Side-chain substitutions in a minibinder against a DUF3598 domain-containing protein

The binder covered a surface of the target, a DUF3598 domain-containing protein from Cyanophyceae, made mostly of strands with a few adjoining loops. Aromatic and aliphatic side chains lay there among charged and polar ones, and the 72-residue binder met them mainly with its first helix.

Target sequence: MPIDIQEQNWNNFCAHHLHDWHGIWTSYSAQGEVKDSFQSLRSFRANLEKTQITHTNRYIYADGKIEEKTWQLQKPFLRSIFFPQGAGAFHAEKLVAASFFAVELFFIHKNLRHSAIAAYPDGTNLTKILSIREDSTGFPSQHWSTNLDLVSERSLSENWAGTSVTMTPDLKVSPAVPANLNWQIEGNESFFFPDEISLSCPRQVEVGKPIVIAATWLVNSSYLQQITIAYDETGAFQNLKFAEFTHV

Starting binder sequence: MTRDEFYDFFDIYKMVGYGVENVEELKEFFRKNNFGYISEKTLRKLLEILRAVVPDLDEDDIEEIIEIVKSQ

Computed backbone of the complex, before any changes:
């Protein structure tokens, strides 16, 4: 029974995300051209009671300009949602015509945090895609490169077995069920970031058509994670799925 | 949208998405944080975007938030 689903969501975040995340942001056009890249620090630090998080973003731009912003975060988290494994999303609640629409999908594995952003600032056209590679141990990472360019194609070996869990808008998480790795989503374009991270998202969104956006991370040669967010034909957030696969 | 505008919008969009449920909480969010670096033009764009998160945000509320930020 739901004692406190909002408390569960907060606890999932606190269990995995309370670190100083050293990283690189890379911004791409919808055509896959690198538009911007900069070193970042996204910090989350909780008080002793874990009732408040001090969140700091520090951006160290290529021209040497430094920007730093700090916020205080408190329960409940409403549109930032997290599985017990730490994977999650920030999601727009609804696609609204002519209104800014974006999602960020987060991966967690040990000291690594990766995210991918698809942004539709005019509420229709994919205009900006971001890859954010993060490491809680410092910069530069010993686990990912500083390469910026997209890979034009990527193949994945066959024989992956896995399970998925589904979170609905009420934040309830389903039991794990067998899953198939869906590498290609019809109507979407695939973007292959450095370090085995990819994003699948549509070129255009509109109310009246379902939206599916997925990110995939080949964590190592035998372990793969996928996060999929869906919006229904009314433009409402439908669910978030987290899937884990092992190579068999 | 400029480079700086996008990152600011996205960060603010996420912070409101973390824990602001209603218009009164949105006003308090703007009181508690310094947004004096944002032009009025940019702030109006941001507030229109935030209607997707806080749908009861009306024109009187928008003007009140603009006045809050101007005083910063």
């Amino acid at each position: 029974m739901p004692i406190d689903i909002q408390e569960q969501n907060w606890n999932n975040f606190c269990a995995h995300h309370l670190h100083d995340w050293h990283g690189i942001w890379t911004s791409y056009s919808a055509q896959g051209e690198v538009k911007d890249s900069f070193q970042s620090l996204r910090s989350f630090r909780a008080n002793l009671e874990k009732t408040q998080i001090t969140h700091t973003n520090r951006y160290i731009y290529a021209d040497g300009k430094i920007e730093e912003k700090t916020w205080q975060l408190q329960k409940p988290f409403l549109r930032s949602i997290f599985f017990p494994q730490g994977a999650g999303a920030f999601h727009a609640e609804k696609l609204v015509a002519a209104s800014f629409f974006a999602v960020e999908l987060f991966f967690i594995h040990k000291n690594l945090r990766h995210s991918a952003i698809a942004a539709y600032p005019d509420g229709t056209n994919l205009t900006k895609i971001l890859s954010i590679r993060e490491d809680s141990t410092g910069f530069p990472s010993q686990h990912w490169s500083t390469n910026l360019d997209l890979v034009s194609e990527r193949s994945l070996s066959e024989n992956w077995a896995g399970t998925s869990v589904t979170m609905t808008p009420d934040l309830k998480v389903s039991p794990a069920v067998p899953a198939n790795l869906n590498w290609q989503i019809e109507g979407n374009e695939s973007f292959f970031f450095p370090d085995e991270i990819s994003l699948s998202c549509p070129r255009q969104v509109e109310v009246g058509k379902p939206i599916v956006i997925a990110a995939t991370w080949l964590v190592n040669s035998s372990y793969l994670q996928q996060i999929t967010i869906a919006y229904d034909e009314t433009g409402a957030f439908q669910n978030l799925k987290f899937a884990e696969f092992t190579h068999v | 949208m400029t480079r700086d505008e996008f990152y600011d919008f996205f960060d603010i969009y996420k912070m409101v998405g973390y824990g602001v449920e209603n218009v009164e909480e949105l006003k308090e969010f703007f009181r508690k944080n310094n947004f004096g670096y944002i032009s009025e033009k940019t702030l109006r764009k941001l507030l229109e975007i935030l209607r997707a998160v806080v749908p009861d945000l009306d024109e009187d509320d928008i003007e009140e938030i603009i006045e809050i930020v101007k005083s910063q």

Every structure and every gain, loss or tie described here was computed, not measured. Each round began from the best design so far and was compared with it.

Round 1 tried K14Y+G17Q+I49T. Binder Lys14 had formed a salt bridge with target Glu104, Gly17 a backbone hydrogen bond with target Arg79, and Ile49 a contact with target Phe100. With these substitutions, the binder's predicted hold loosened sharply. No reliable placement emerged, so lost charge pairing and crowding at position 17 were only possible causes.

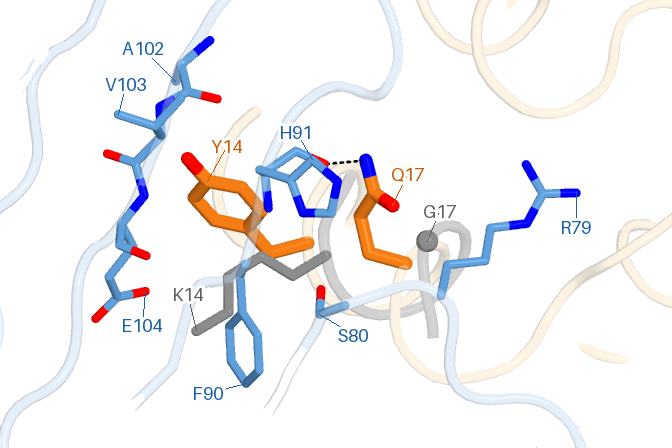
K14Y and G17Q, with old side chains in gray, new ones in orange, and target residues including Arg79, Phe90 and Glu104 in blue. Only one of the repeated predictions is pictured each time, with dashes for its possible hydrogen bonds; a bond that most other predictions lack is treated as absent in the text.

Round 2 tried Y7W+I49L+A52N. Binder Tyr7 had rested against target Trp25, Phe38 and Tyr61 and hydrogen-bonded to Asp36, while binder Ile49 and Ala52 lay by target Phe100 and Ser99. The variant was predicted to underperform the best design so far. Leu49 kept its contact and Asn52 bonded to target Ser99, but Trp7 reached toward target Leu130 and Ile132, leaving Asp36 and Tyr61. Losing the tyrosine hydroxyl may have contributed.

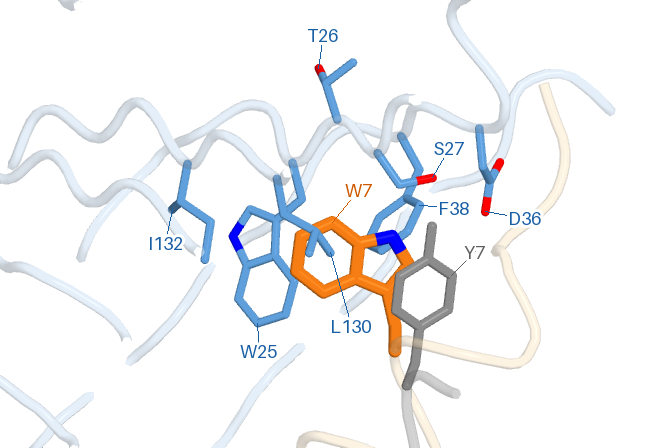
Y7W with target Trp25, Asp36, Phe38 and Leu130.

Round 3 tried R3T+Y13V. Binder Arg3 had touched target Asp36 and Tyr61, and binder Tyr13 had lain against target Phe90 and Phe100. Put simply, the pair made the modelled binder stick less tightly. Thr3 retained only target Asp36, and Val13 merely grazed target Phe90, probably too short to replace the ring.

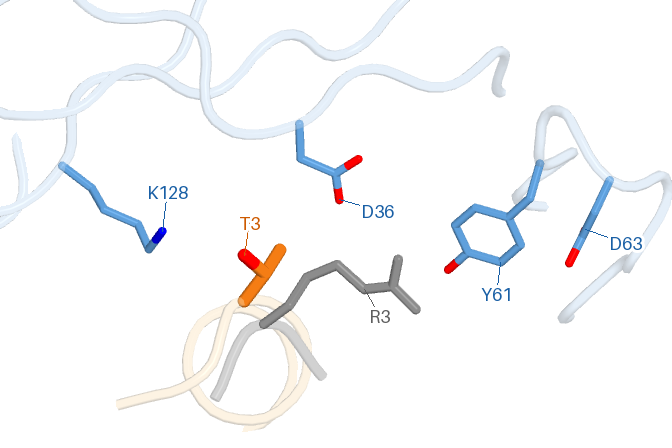
R3T with target Asp36 and Tyr61.

Round 4 tried G17D+V20M+I49D. Binder Gly17 and Val20 had bonded through their backbones to target Arg79, and Ile49 had touched target Phe100. The bottom line was far poorer predicted binding. The complex could not be modelled with confidence, though a carboxylate would plausibly suit target Phe100 poorly.

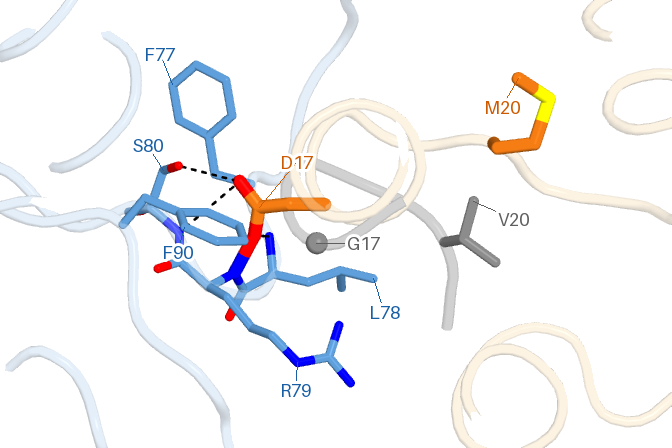
G17D and V20M with target Leu78 and Arg79.

Round 5 tried Y13F+G17P, at the binder's contacts with target Phe90, Phe100 and the Arg79 backbone. Following these substitutions, the target was expected to be bound less well. Phe13 preserved both aromatic contacts, whereas Pro17 lost the hydrogen bond. Proline's constrained backbone was the likelier cause, although it was not tested alone.

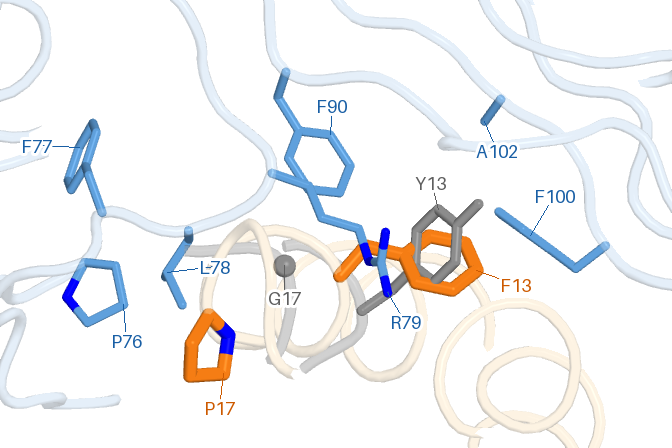
Y13F and G17P with target Arg79, Phe90 and Phe100.

Round 6 tried Y13F+G17P+Y18I, extending that pair to binder Tyr18, which had touched target Leu73, Phe77 and Ser80 and bonded to the Leu78 backbone. In the prediction, this variant seemed to bind less strongly than the best design so far. Ile18 met target Leu78, Arg79 and Glu93 without that bond, and Pro17 only brushed Arg79, suggesting a poorly seated helix end.

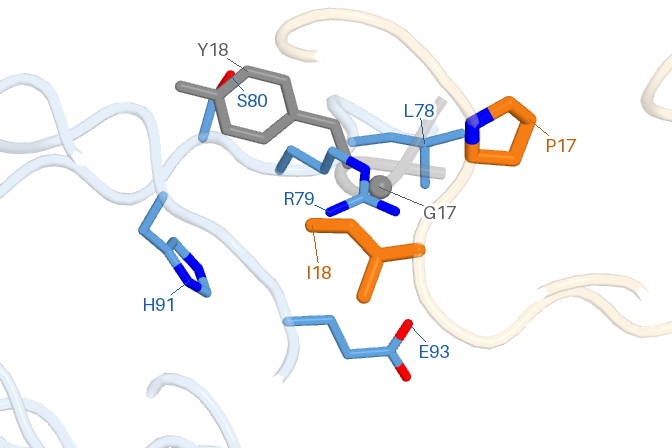
Y18I and G17P with target Leu78, Arg79 and Glu93, the old binder overlaid on the new pose.

Round 7 tried D4E+F9I+Y18I. Binder Asp4 had paired with target Lys65, binder Phe9 had no consistent partner, and Tyr18 had lain along the target loop around Phe77. With these substitutions, the predicted hold tightened greatly, and all three were carried forward. Glu4 kept the salt bridge and reached target Tyr61. Ile18 contacted target Phe77, Ser80 and Phe90, this time keeping the Leu78 backbone bond. Isoleucine may fit this spot well when preceded by glycine, but no substitution could be credited alone.

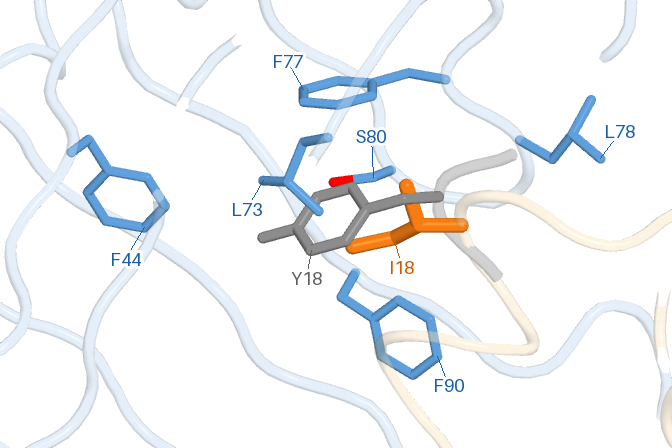
Y18I with target Phe77, Leu78, Ser80 and Phe90.

Round 8 tried F6E+G17Y+A52Q. Binder Phe6 had nestled among target Phe100, Ala119, Lys128 and Leu130, while binder Gly17 bonded to target Arg79 and Ala52 grazed target Ser99. The resulting binder was computed to underperform the best design so far. Tyr17 added hydrogen bonds to target His91 and Glu93, and Gln52 to target Phe100, but Glu6 made only a salt bridge with target Lys128. These polar gains apparently did not repay the lost hydrophobic packing.

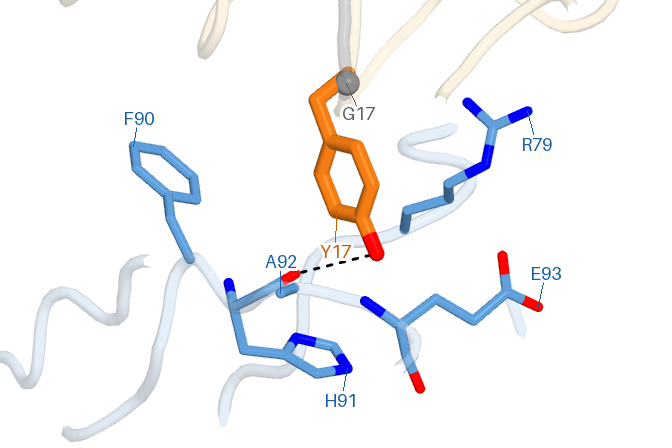
G17Y with target Arg79, His91, Ala92 and Glu93.

Round 9 tried Y13L+K14N+I49E. Binder Tyr13 and Ile49 had shared target Phe100, and Lys14 had paired with target Glu104. In short, the binder was predicted to stick far less tightly. There was no trustworthy arrangement to inspect, but removing both a ring and a complementary charge may have been responsible.

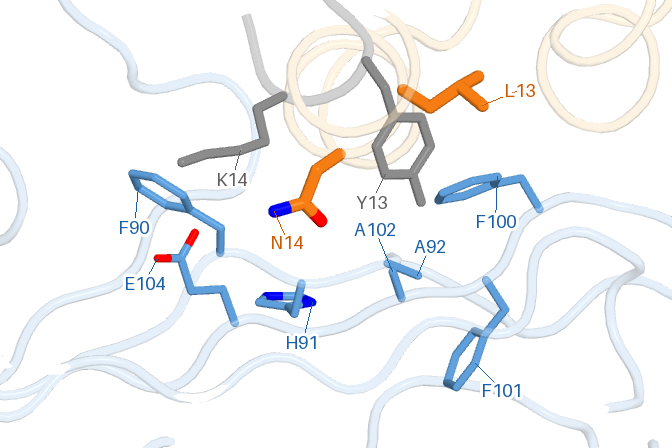
K14N and Y13L with target Phe90, Phe100 and Glu104.

Round 10 tried R3M+G19T. Binder Arg3 had touched target Asp36 and Tyr61 and paired with Asp63, while binder Gly19 skimmed target Leu78. The upshot was improved predicted binding, and both substitutions were kept. Met3 lay against target Lys128, Thr19 made only glancing contacts, and binder Tyr7 gained target Leu130 while Val20 regained its bond to target Arg79. An uncharged chain may sit more easily beside lysine, though the two effects were not separated.

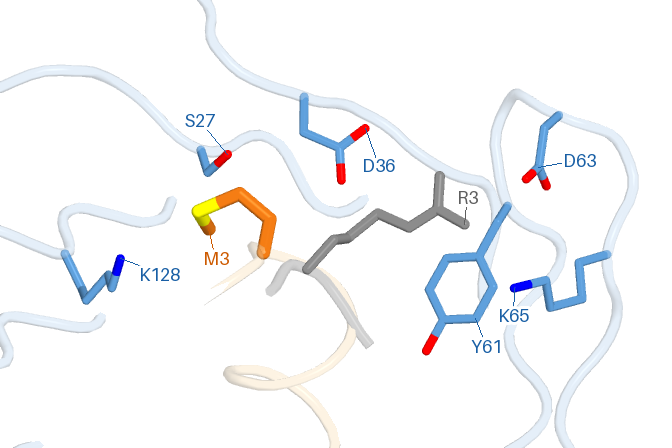
R3M with target Asp36, Tyr61, Asp63 and Lys128.

Round 11 tried F6S+D11W+K14I. Binder Phe6 had filled the patch around target Leu130, Asp11 had hydrogen-bonded to target Asn57 and Tyr59, and Lys14 had paired with target Glu104. Afterward, the target was expected to be bound far worse. Ser6 scarcely reached the surface, Trp11 met target Trp25 and Trp71, and Ile14 kept only target Phe90. Nonpolar contact seemed a poor replacement for the central polar bonds.

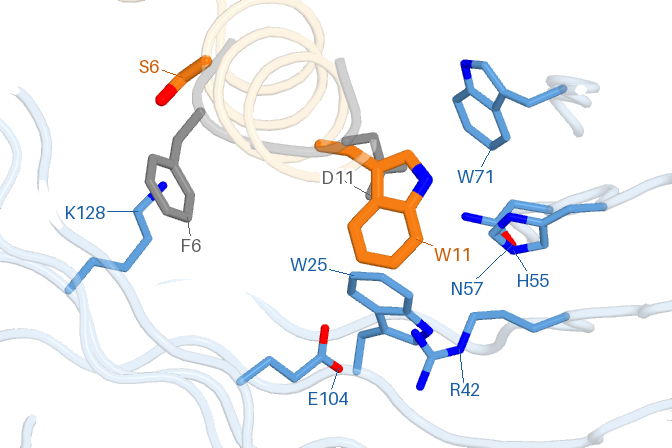
D11W and F6S with target Trp25, Asn57, Trp71 and Lys128.

Round 12 tried F6Y+D8Y+F10E. Binder Phe6 and Phe10 had covered a patch including target Phe100, Ala102 and Ile117, while Asp8 sat near the like charge of target Glu67. The modelled variant appeared to bind less strongly. Tyr8 leaned on Glu67, but Tyr6 and Glu10 engaged only target Lys128, probably leaving the hydrophobic patch poorly covered.

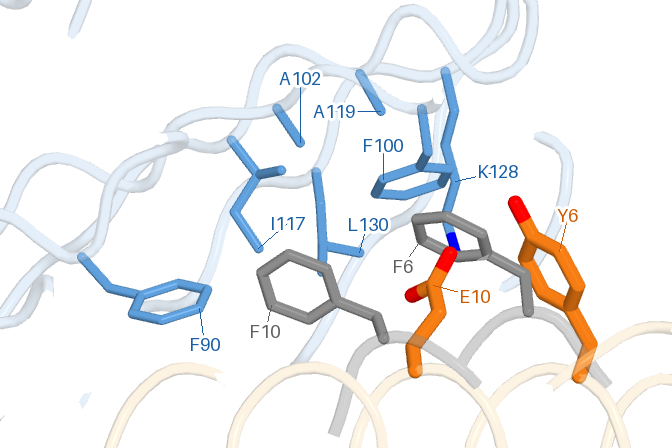
F6Y and F10E with target Phe100, Ala102, Ile117 and Lys128.

Round 13 tried M15F+G17P. Binder Met15 had touched target His55 and Trp71, and Gly17 had bonded to target Arg79. With this pair, the computed hold loosened greatly. Phe15 exchanged target Trp71 for Leu73, and Pro17 lost the bond. Binder Glu4 and Tyr7 also lost polar contacts, suggesting a disturbance along the whole helix.

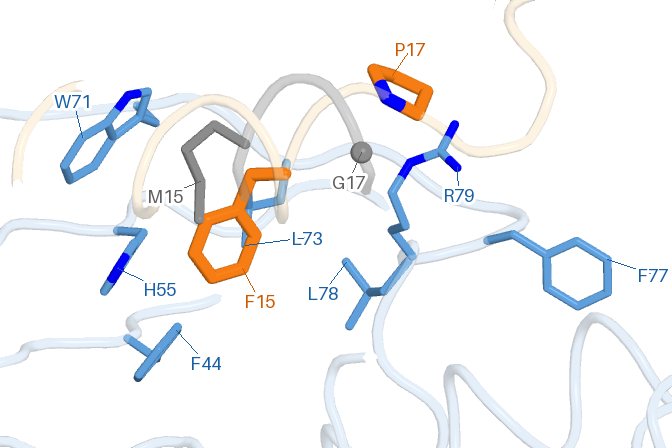
M15F and G17P with target His55, Trp71, Leu73 and Arg79.

Round 14 tried M3Y+V16W+T19Q. Binder Met3 had rested on target Lys128, while Val16 and Thr19 lay at the fringe, near target Arg79 and Leu78. The binder bearing these larger residues was predicted to fall short of the best design so far. Tyr3 added target Ser27 and Lys35 and Trp16 settled on target Arg79, while Ile18 lost target Phe90. The contacts did not clearly explain the decline.

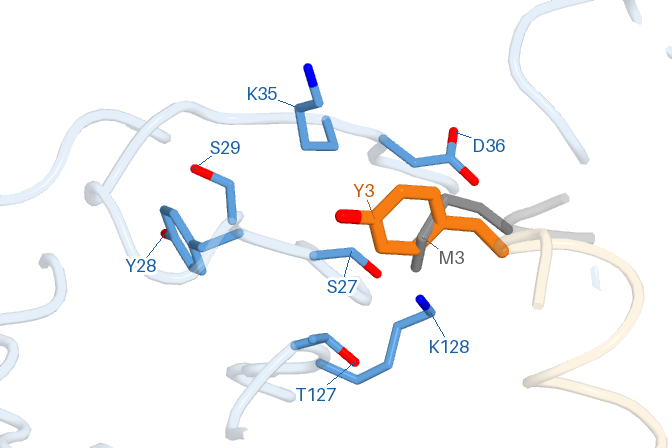
M3Y with target Ser27, Lys35 and Lys128.

Round 15 tried M3V+K14V+E21F. Binder Met3, Lys14 and Glu21 had engaged target Lys128, Glu104 and Leu78, respectively. Put simply, the modelled binder stuck much less tightly. Val3 moved to target Asp36 and Phe21 added target Pro76, but Val14 retained only target Phe90. Loss of the Glu104 salt bridge was again a likely contributor.

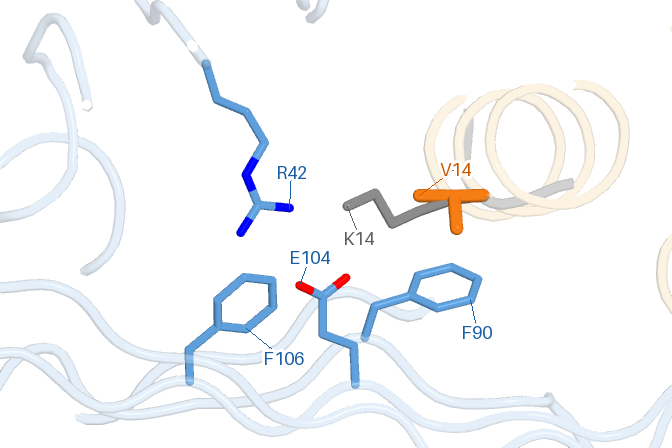
K14V with target Arg42, Phe90 and Glu104.

Round 16 tried E4V+D8E. Binder Glu4 had paired with target Lys65, and both binder acids had sat near target Glu67. The net result was poorer predicted binding. The binder took a different pose, with Val4 against target Phe38, Tyr59 and Tyr61, and Glu8 paired with target Lys69. The Lys65 salt bridge may have helped position the helix.

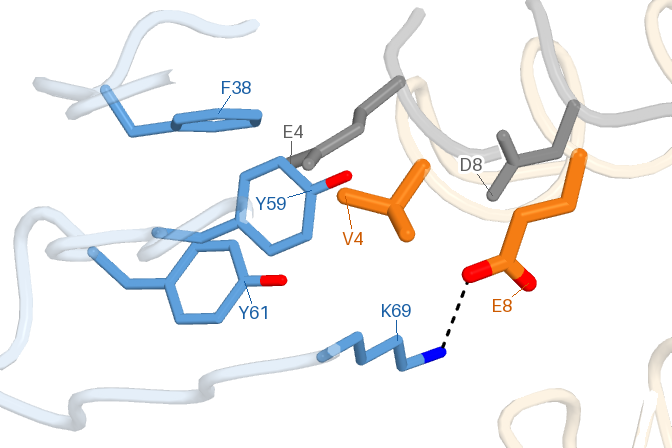
E4V and D8E with target Phe38, Tyr59, Tyr61 and Lys69, the old binder overlaid on the new pose.

Round 17 tried M3R+D11F+G17P. Binder Met3 had touched target Lys128, Asp11 had bonded to target Asn57 and Tyr59, and Gly17 to target Arg79. Following these substitutions, the target was expected to be bound much less well. The binder shifted, with Arg3 pairing with target Asp36 and Phe11 meeting target His55 and Trp71. Hydrogen bonds lost at binder positions 7, 11 and 17 probably outweighed those gains.

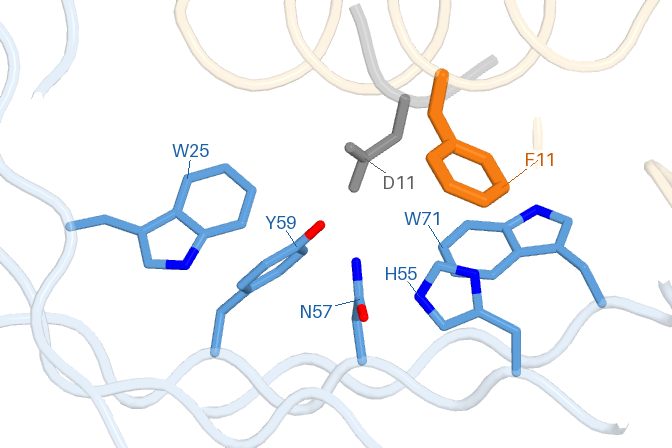
D11F with target His55, Asn57, Tyr59 and Trp71.

Round 18 tried I12V+K14R. Binder Ile12 had brushed target Trp71, and Lys14 had touched target Phe90 and paired with Glu104, close to Arg42. The variant seemed, in the prediction, to bind about as strongly as the best design so far, and was not carried forward. Both new residues reproduced the old contacts, suggesting that either long, positive side chain could serve at position 14.

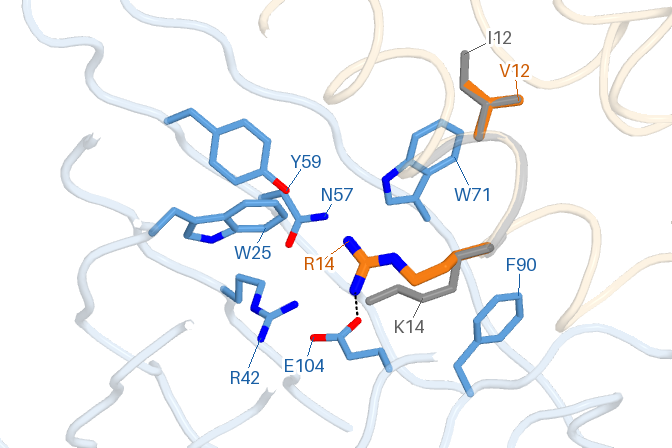
K14R and I12V with target Arg42, Trp71, Phe90 and Glu104.

The best design overall came from round 10 and carried R3M+D4E+F9I+Y18I+G19T. Its interface was modelled with confidence, and it was predicted to bind far better than the start.

Final binder sequence: MTMEEFYDIFDIYKMVGITVENVEELKEFFRKNNFGYISEKTLRKLLEILRAVVPDLDEDDIEEIIEIVKSQ

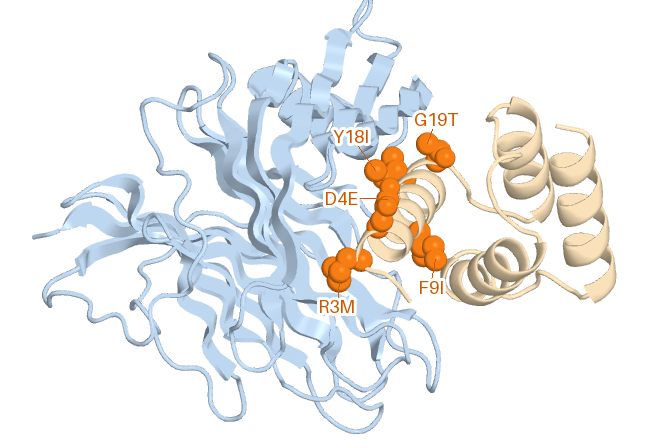
The final complex, with the target in pale blue, the binder in pale orange, and side chains that differ from the start as orange spheres.

The predictions favored a first helix with aromatic packing around a polar center. Binder Phe6, Phe10 and Tyr13, helped by Ile49, covered the hydrophobic surface around target Phe90, Phe100, Ile117 and Leu130. Binder Tyr7 both packed against target Trp25 and Phe38 and hydrogen-bonded to Ser27 and Asp36. At the center, the preferred binder residues were Asp11, facing target Asn57 and Tyr59, and lysine or arginine at 14, facing target Glu104. The best combination also had Glu4 by target Lys65, Met3 by target Lys128, Met15 on target Trp71, and Gly17 followed by Ile18 against the target's Phe77 to Arg79 loop.

The predictions disfavored designs with small or charged replacements for the aromatics, bulky rings at 11, a neutral residue at 14, an acid at 49, or any tested replacement for Gly17. Because substitutions always came in groups, each of these preferences remained an inference.